The site on this target, the addiction module toxin RelE from Lactobacillaceae, confronts an antibody with a largely polar, acidic surface. Aspartates and a glutamate lie among histidines, exposed glycine backbone and a few hydrophobic side chains. Burying a carboxylate strips away its water, so a binder has to offer something in return while also fitting the uncharged surface nearby.

Target sequence: MYAVKYEPQFKKDYKKFKKDHPELIKDFKNTVNQLVNKGKVGDGYDLHPLDKRGGNCSGHFDYHLSDGKVDVVVIYKPHKTNPIIRLVRIGNHGDLFEGKETY

Starting antibody Fv: VH: EVQLVESGGGLVQPGGSLRLSCAASGFTFSNFVMNWVRQAPGKGLEWVSYISRLSSLIYYADSVKGRFTISRDNAKNSLYLQMNSLRAEDTAVYYCARLVRRRHGPRRGLVFDYWGQGTLVTVSS VL: DIVMTQSPLSLPVTPGEPASISCRSSQSLLNSNGNNLLDWYLQKPGQSPQLLIYLVSYRASGVPDRFSGSGSGTDFTLKISRVEAEDVGVYYCMQSLELFTFGQGTRLEIK

All structures and binding outcomes here are computed predictions, and none comes from an assay. Antibody residues carry HC or LC for the heavy or light chain and are numbered sequentially along each, while residues without a chain label belong to the target. Each mutant is made from the best design so far and compared with it.

The first mutant, HC F32→T, is predicted to bind more weakly than the starting design. In CDR-H1, the phenylalanine rests against target D43 and G44. Glycine leaves its backbone open to a flat ring, and a short, branched threonine probably cannot cover the same area. The mutant has no reliable pose in which to check this, and HC F32 stays.

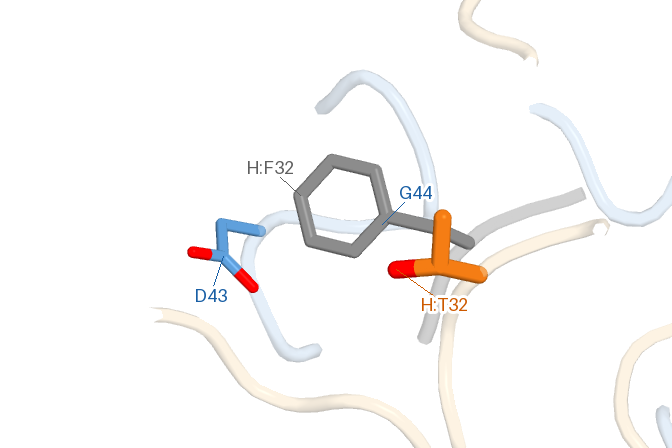
HC F32→T beside target D43 and G44, with the old side chain in gray, the new one in orange and the target residues in blue. The close-ups each come from a single predicted structure, whose polar contacts are dashed; the description keeps to bonds found in a majority of the models.

With HC N31→T + HC Y50→R, predicted binding is reduced. The CDR-H1 asparagine hydrogen-bonds to the backbone of target D43 and touches Y45, while the CDR-H2 tyrosine bonds to the backbone of D67. Both bonds depend on reach and direction, which the swaps alter. The new contacts are uncertain, neither swap can be blamed alone, and both are dropped.

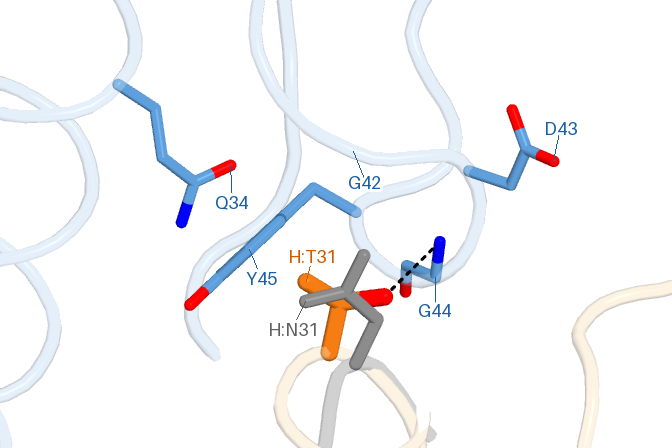
HC N31→T near target D43, G44 and Y45.

HC R103→F ranks lower. This CDR-H3 arginine forms a salt bridge with target D46 and lies against H48. Phenylalanine could in principle stack with the histidine, but it offers the carboxylate neither charge nor a hydrogen bond. That is the likely cost, although the mutant's placement is unresolved. The arginine is retained.

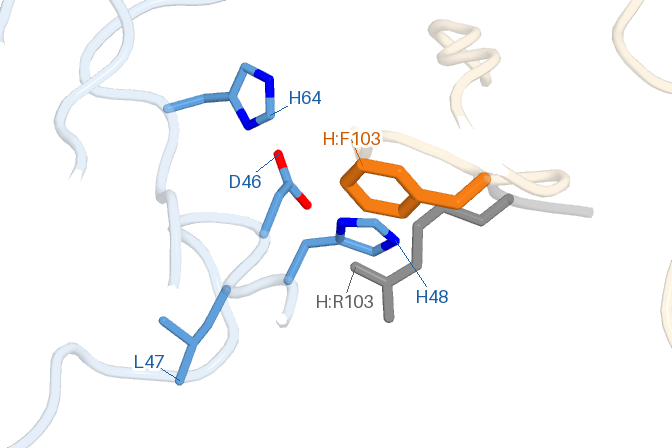
HC R103→F with target D46, H48 and H64.

HC N31→H is predicted to diminish binding. Histidine can donate a hydrogen bond, but its ring is bulkier than the asparagine amide and may fit poorly between the target's D43 backbone and Y45. With no dependable pose this remains an inference, and the swap is set aside.

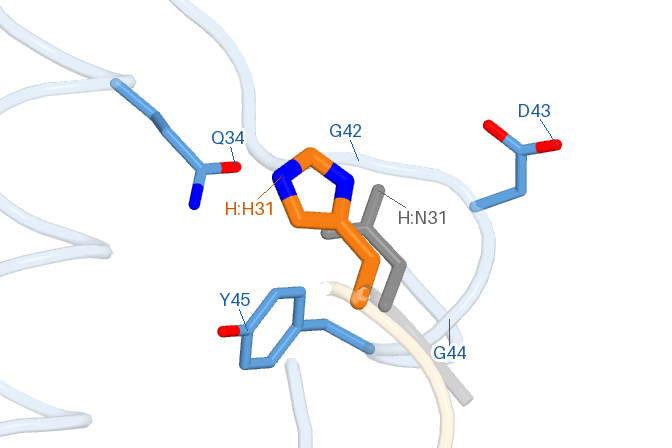
HC N31→H next to target G42, D43 and Y45.

Predicted binding is reduced by HC R53→F. From CDR-H2, the arginine hydrogen-bonds to the backbones of target G44 and L65, leans on Y45 and forms a salt bridge with D67. The modelling does not settle where the phenyl ring goes, but of those interactions it could supply only the contact with Y45. The position seems to need a charged donor, and the mutant is discarded.

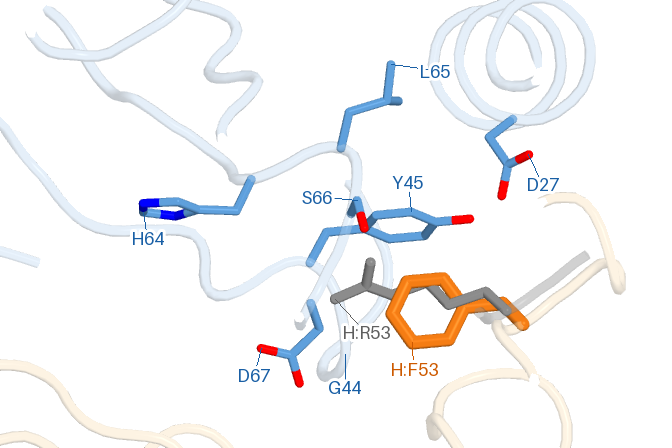
HC R53→F among target G44, Y45, L65 and D67.

The mutant HC S56→R ranks lower. The CDR-H2 serine sits against target E23 and hydrogen-bonds to D27, both in helix. Arginine complements those acids in charge, but it may be too long for a spot where a hydroxyl already reaches its partner. No trustworthy pose emerges, and the serine remains.

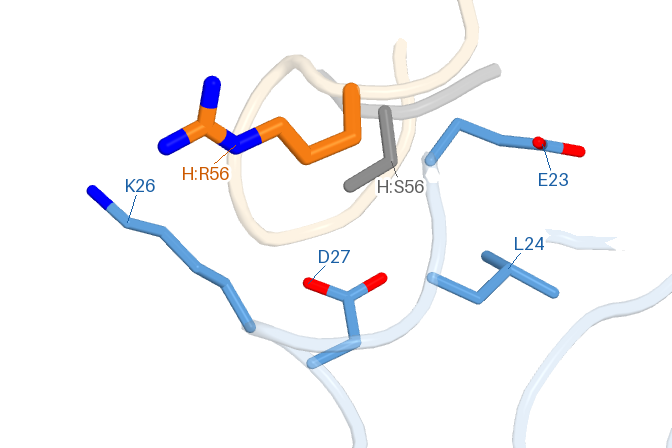
HC S56→R facing target E23 and D27.

For HC F32→W + HC L57→I, predicted binding is essentially unchanged. Tryptophan covers target D43 and G44 as phenylalanine does. In CDR-H2, isoleucine keeps the leucine's contacts with L24 and V70 and also reaches E23. Elsewhere, HC R108 gains a hydrogen bond to H93 and HC L110 meets G68. These extra contacts bring no clear benefit, and the swaps could each be neutral or could offset one another. The starting design is still the best so far.

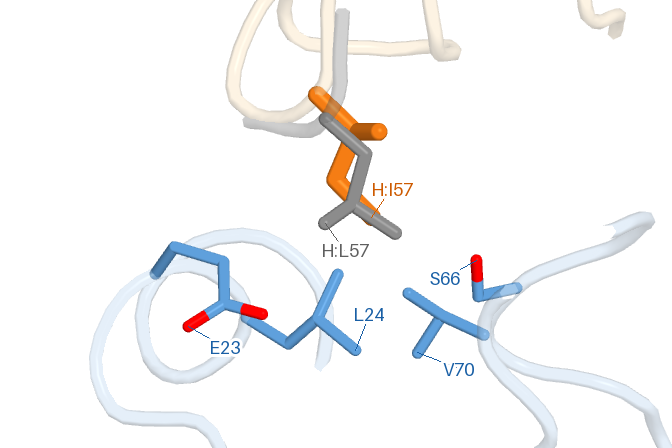
HC L57→I alongside target E23, L24 and V70.

HC S56→Y is predicted to bind more weakly and is not kept. Tyrosine preserves a hydroxyl but holds it at the far end of a ring, probably beyond the position from which serine bonds to target D27. Its actual contacts are unclear. Since arginine also ranks lower here, limited room beside the helix is a plausible common cause.

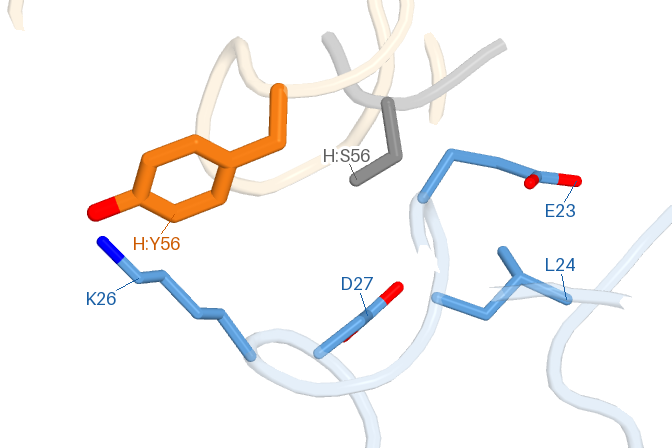
HC S56→Y near target E23, L24 and D27.

HC F32→N + HC L54→M ranks lower, so neither swap goes forward. The first removes the ring over target D43 and G44. The second puts a more flexible chain in place of the CDR-H2 leucine that nestles against K26, D27 and N30. The result agrees with a preference for a ring at HC position 32, but the pose is uncertain and the methionine may contribute too.

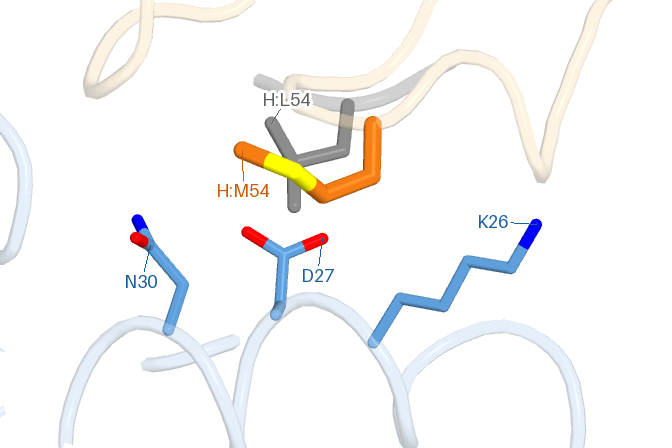
HC L54→M against target K26, D27 and N30.

HC F32→W + HC R53→K is predicted to boost binding. The indole lies over target D43 and G44. Lysine preserves the salt bridge with D67, the bond to the G44 backbone and the contact with Y45, while giving up the bond to L65. Next door, the backbone of HC L54 gains a hydrogen bond to K26. A slimmer cation and a broader ring may let the loops settle better. However, lysine is not tested alone and the earlier tryptophan pairing ranks about level with its parent, so the credit belongs to the pair. This mutant becomes the best design so far.

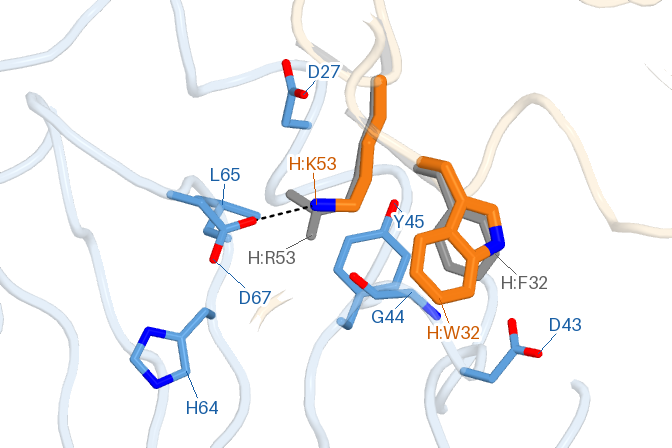
HC R53→K + HC F32→W with target D43, G44, Y45 and D67.

With HC K53→Y, predicted binding is sharply reduced, and no credible pose is found. Tyrosine can donate a hydrogen bond, but it cannot reproduce the lysine's salt bridge with target D67, and its rigid ring may not fit beside G44 and Y45. Both aromatics tried here rank below a cation, which suggests a need for positive charge on a flexible chain. Lysine stays.

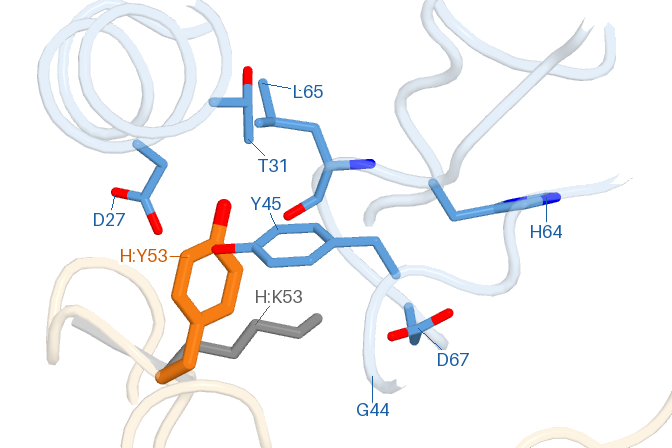
HC K53→Y laid onto the earlier design's pose, near target G44, Y45 and D67.

HC L54→I + HC L110→I ranks far lower and is abandoned. HC L54 fits against target K26, D27 and N30, and HC L110 in CDR-H3 touches D67. Isoleucine is just as hydrophobic but branches closer to the backbone, which could disturb either loop. Without a reliable pose, the contacts cannot explain so large a drop or assign it to one swap.

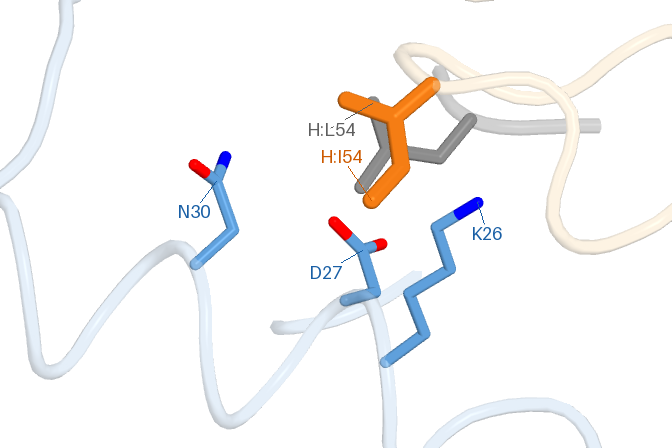
HC L54→I beside target K26, D27 and N30.

Predicted binding is improved by HC V33→T. The CDR-H1 valine only grazes target D67, whereas threonine hydrogen-bonds to it. Exchanging a methyl for a hydroxyl appears to give the carboxylate a partner with almost no change in shape. HC R101 also gains a bond to the S66 backbone, and HC R103 gains one to H64. The threonine joins the best design so far.

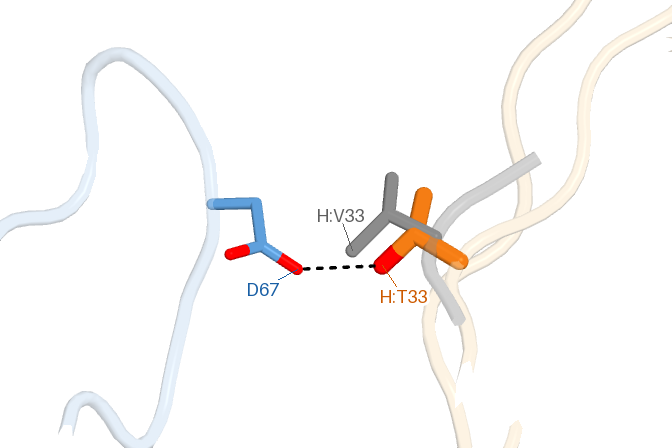
HC V33→T next to target D67.

HC L57→D is predicted to bind much more weakly. Leucine meets target L24 and V70, a hydrophobic patch within this polar site. Aspartate would put a charge against that patch and near the acidic E23, which probably accounts for the loss, though its position cannot be modelled with confidence. The leucine is kept.

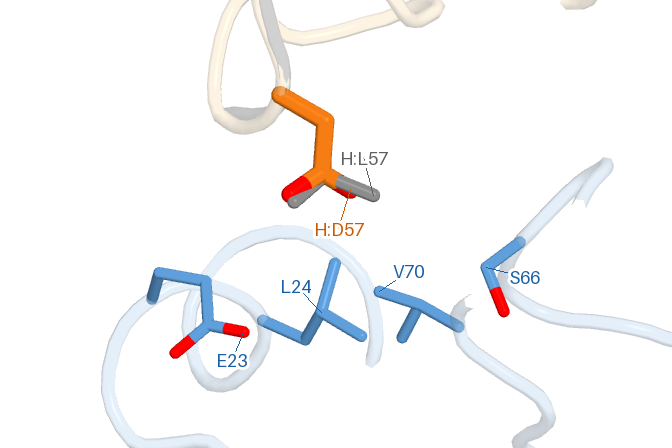
HC L57→D laid onto the earlier design's pose, by target E23, L24 and V70.

The pair HC N31→D + HC T33→K is predicted to diminish binding greatly. By this stage the asparagine's remaining contact is with target Y45, and aspartate would bring negative charge close to D43. Lysine replaces the threonine's short hydrogen bond to D67 with a long cation, in an area that HC K53 and HC R101 already serve. Either could be responsible, the new geometry is unknown, and neither is adopted.

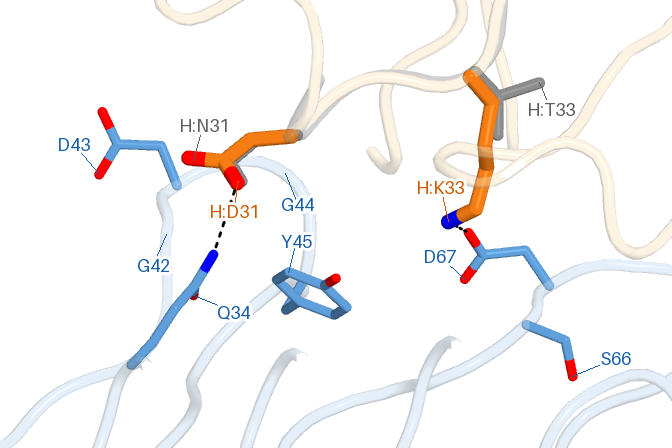
HC N31→D + HC T33→K with target D43, Y45 and D67.

LC N33→K leaves predicted binding about where it was. This CDR-L1 asparagine brushes target E101 in the starting design but now has no consistent contact. Lysine forms a salt bridge with D71 and both touches and hydrogen-bonds to H93. Meanwhile, HC R103 loses its bond to H64 and HC R108 loses contact with H93. The gains and losses may cancel, and the swap is not carried forward.

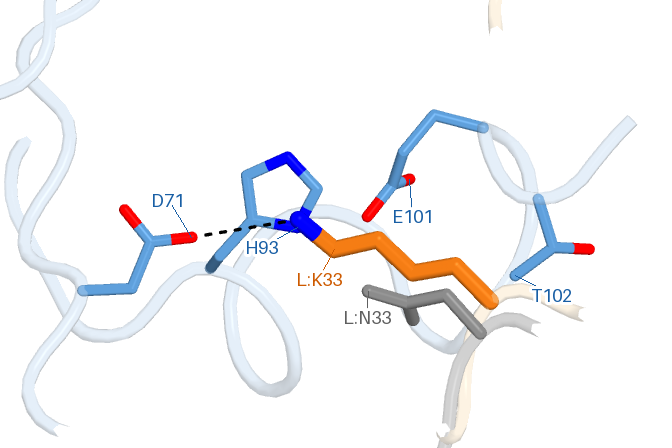
LC N33→K near target D71, H93 and E101.

HC R101→W ranks higher and is kept. The CDR-H3 arginine lies against target D46 and H64, forms salt bridges with D46 and D67, and bonds to the S66 backbone. Tryptophan gives up the salt bridges and that bond, but spreads across D46, H64 and D67 and donates a hydrogen bond to D67 through its indole NH. Because HC R103 still pairs with D46 and HC K53 with D67, a broad, rigid surface may be worth more here than another charge.

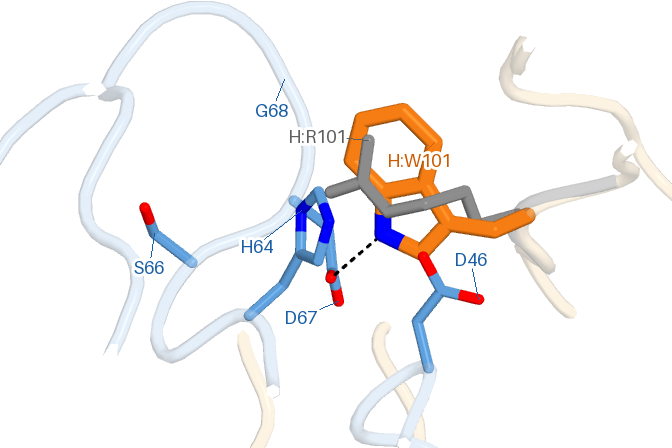
HC R101→W among target D46, H64 and D67.

The best design overall carries HC F32→W + HC V33→T + HC R53→K + HC R101→W. It is predicted to bind far more tightly than the starting design, and its interface is modelled with confidence.

Final antibody Fv: VH: EVQLVESGGGLVQPGGSLRLSCAASGFTFSNWTMNWVRQAPGKGLEWVSYISKLSSLIYYADSVKGRFTISRDNAKNSLYLQMNSLRAEDTAVYYCARLVWRRHGPRRGLVFDYWGQGTLVTVSS VL: DIVMTQSPLSLPVTPGEPASISCRSSQSLLNSNGNNLLDWYLQKPGQSPQLLIYLVSYRASGVPDRFSGSGSGTDFTLKISRVEAEDVGVYYCMQSLELFTFGQGTRLEIK

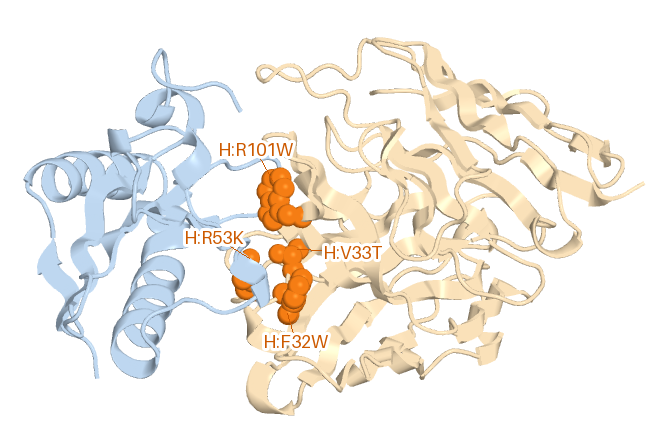
The final complex, with the target in pale blue, the antibody in pale orange and the side chains that differ from the start as orange spheres.

The predictions favor a heavy chain organized around target D67, with a flexible cation at HC K53, a small hydroxyl at HC T33 and an indole at HC W101. HC Y50 bonds to the same residue's backbone, and HC L110 rests against it. On the neighboring surface, they favor a large aromatic at HC position 32 over D43 and G44, asparagine at HC position 31 beside Y45, and HC R103 paired with D46. HC R108 extends the interface to H64, H93 and Y103, though it is never varied. Along the helical side, the preferred arrangement has HC L54 against K26, D27 and N30, the small HC S56 bonding to E23 and D27, and a hydrophobic residue at HC position 57 against L24 and V70.

The predictions argue against aromatics at HC positions 53 and 103, bulk at HC position 56, small polar residues at HC position 32 and an acid at HC position 57. They also give little support to adding positive charge simply because the site is acidic. The designs that rank higher keep a cation on each of D46 and D67, and surround those pairs with well-fitting rings and short hydrogen-bond donors.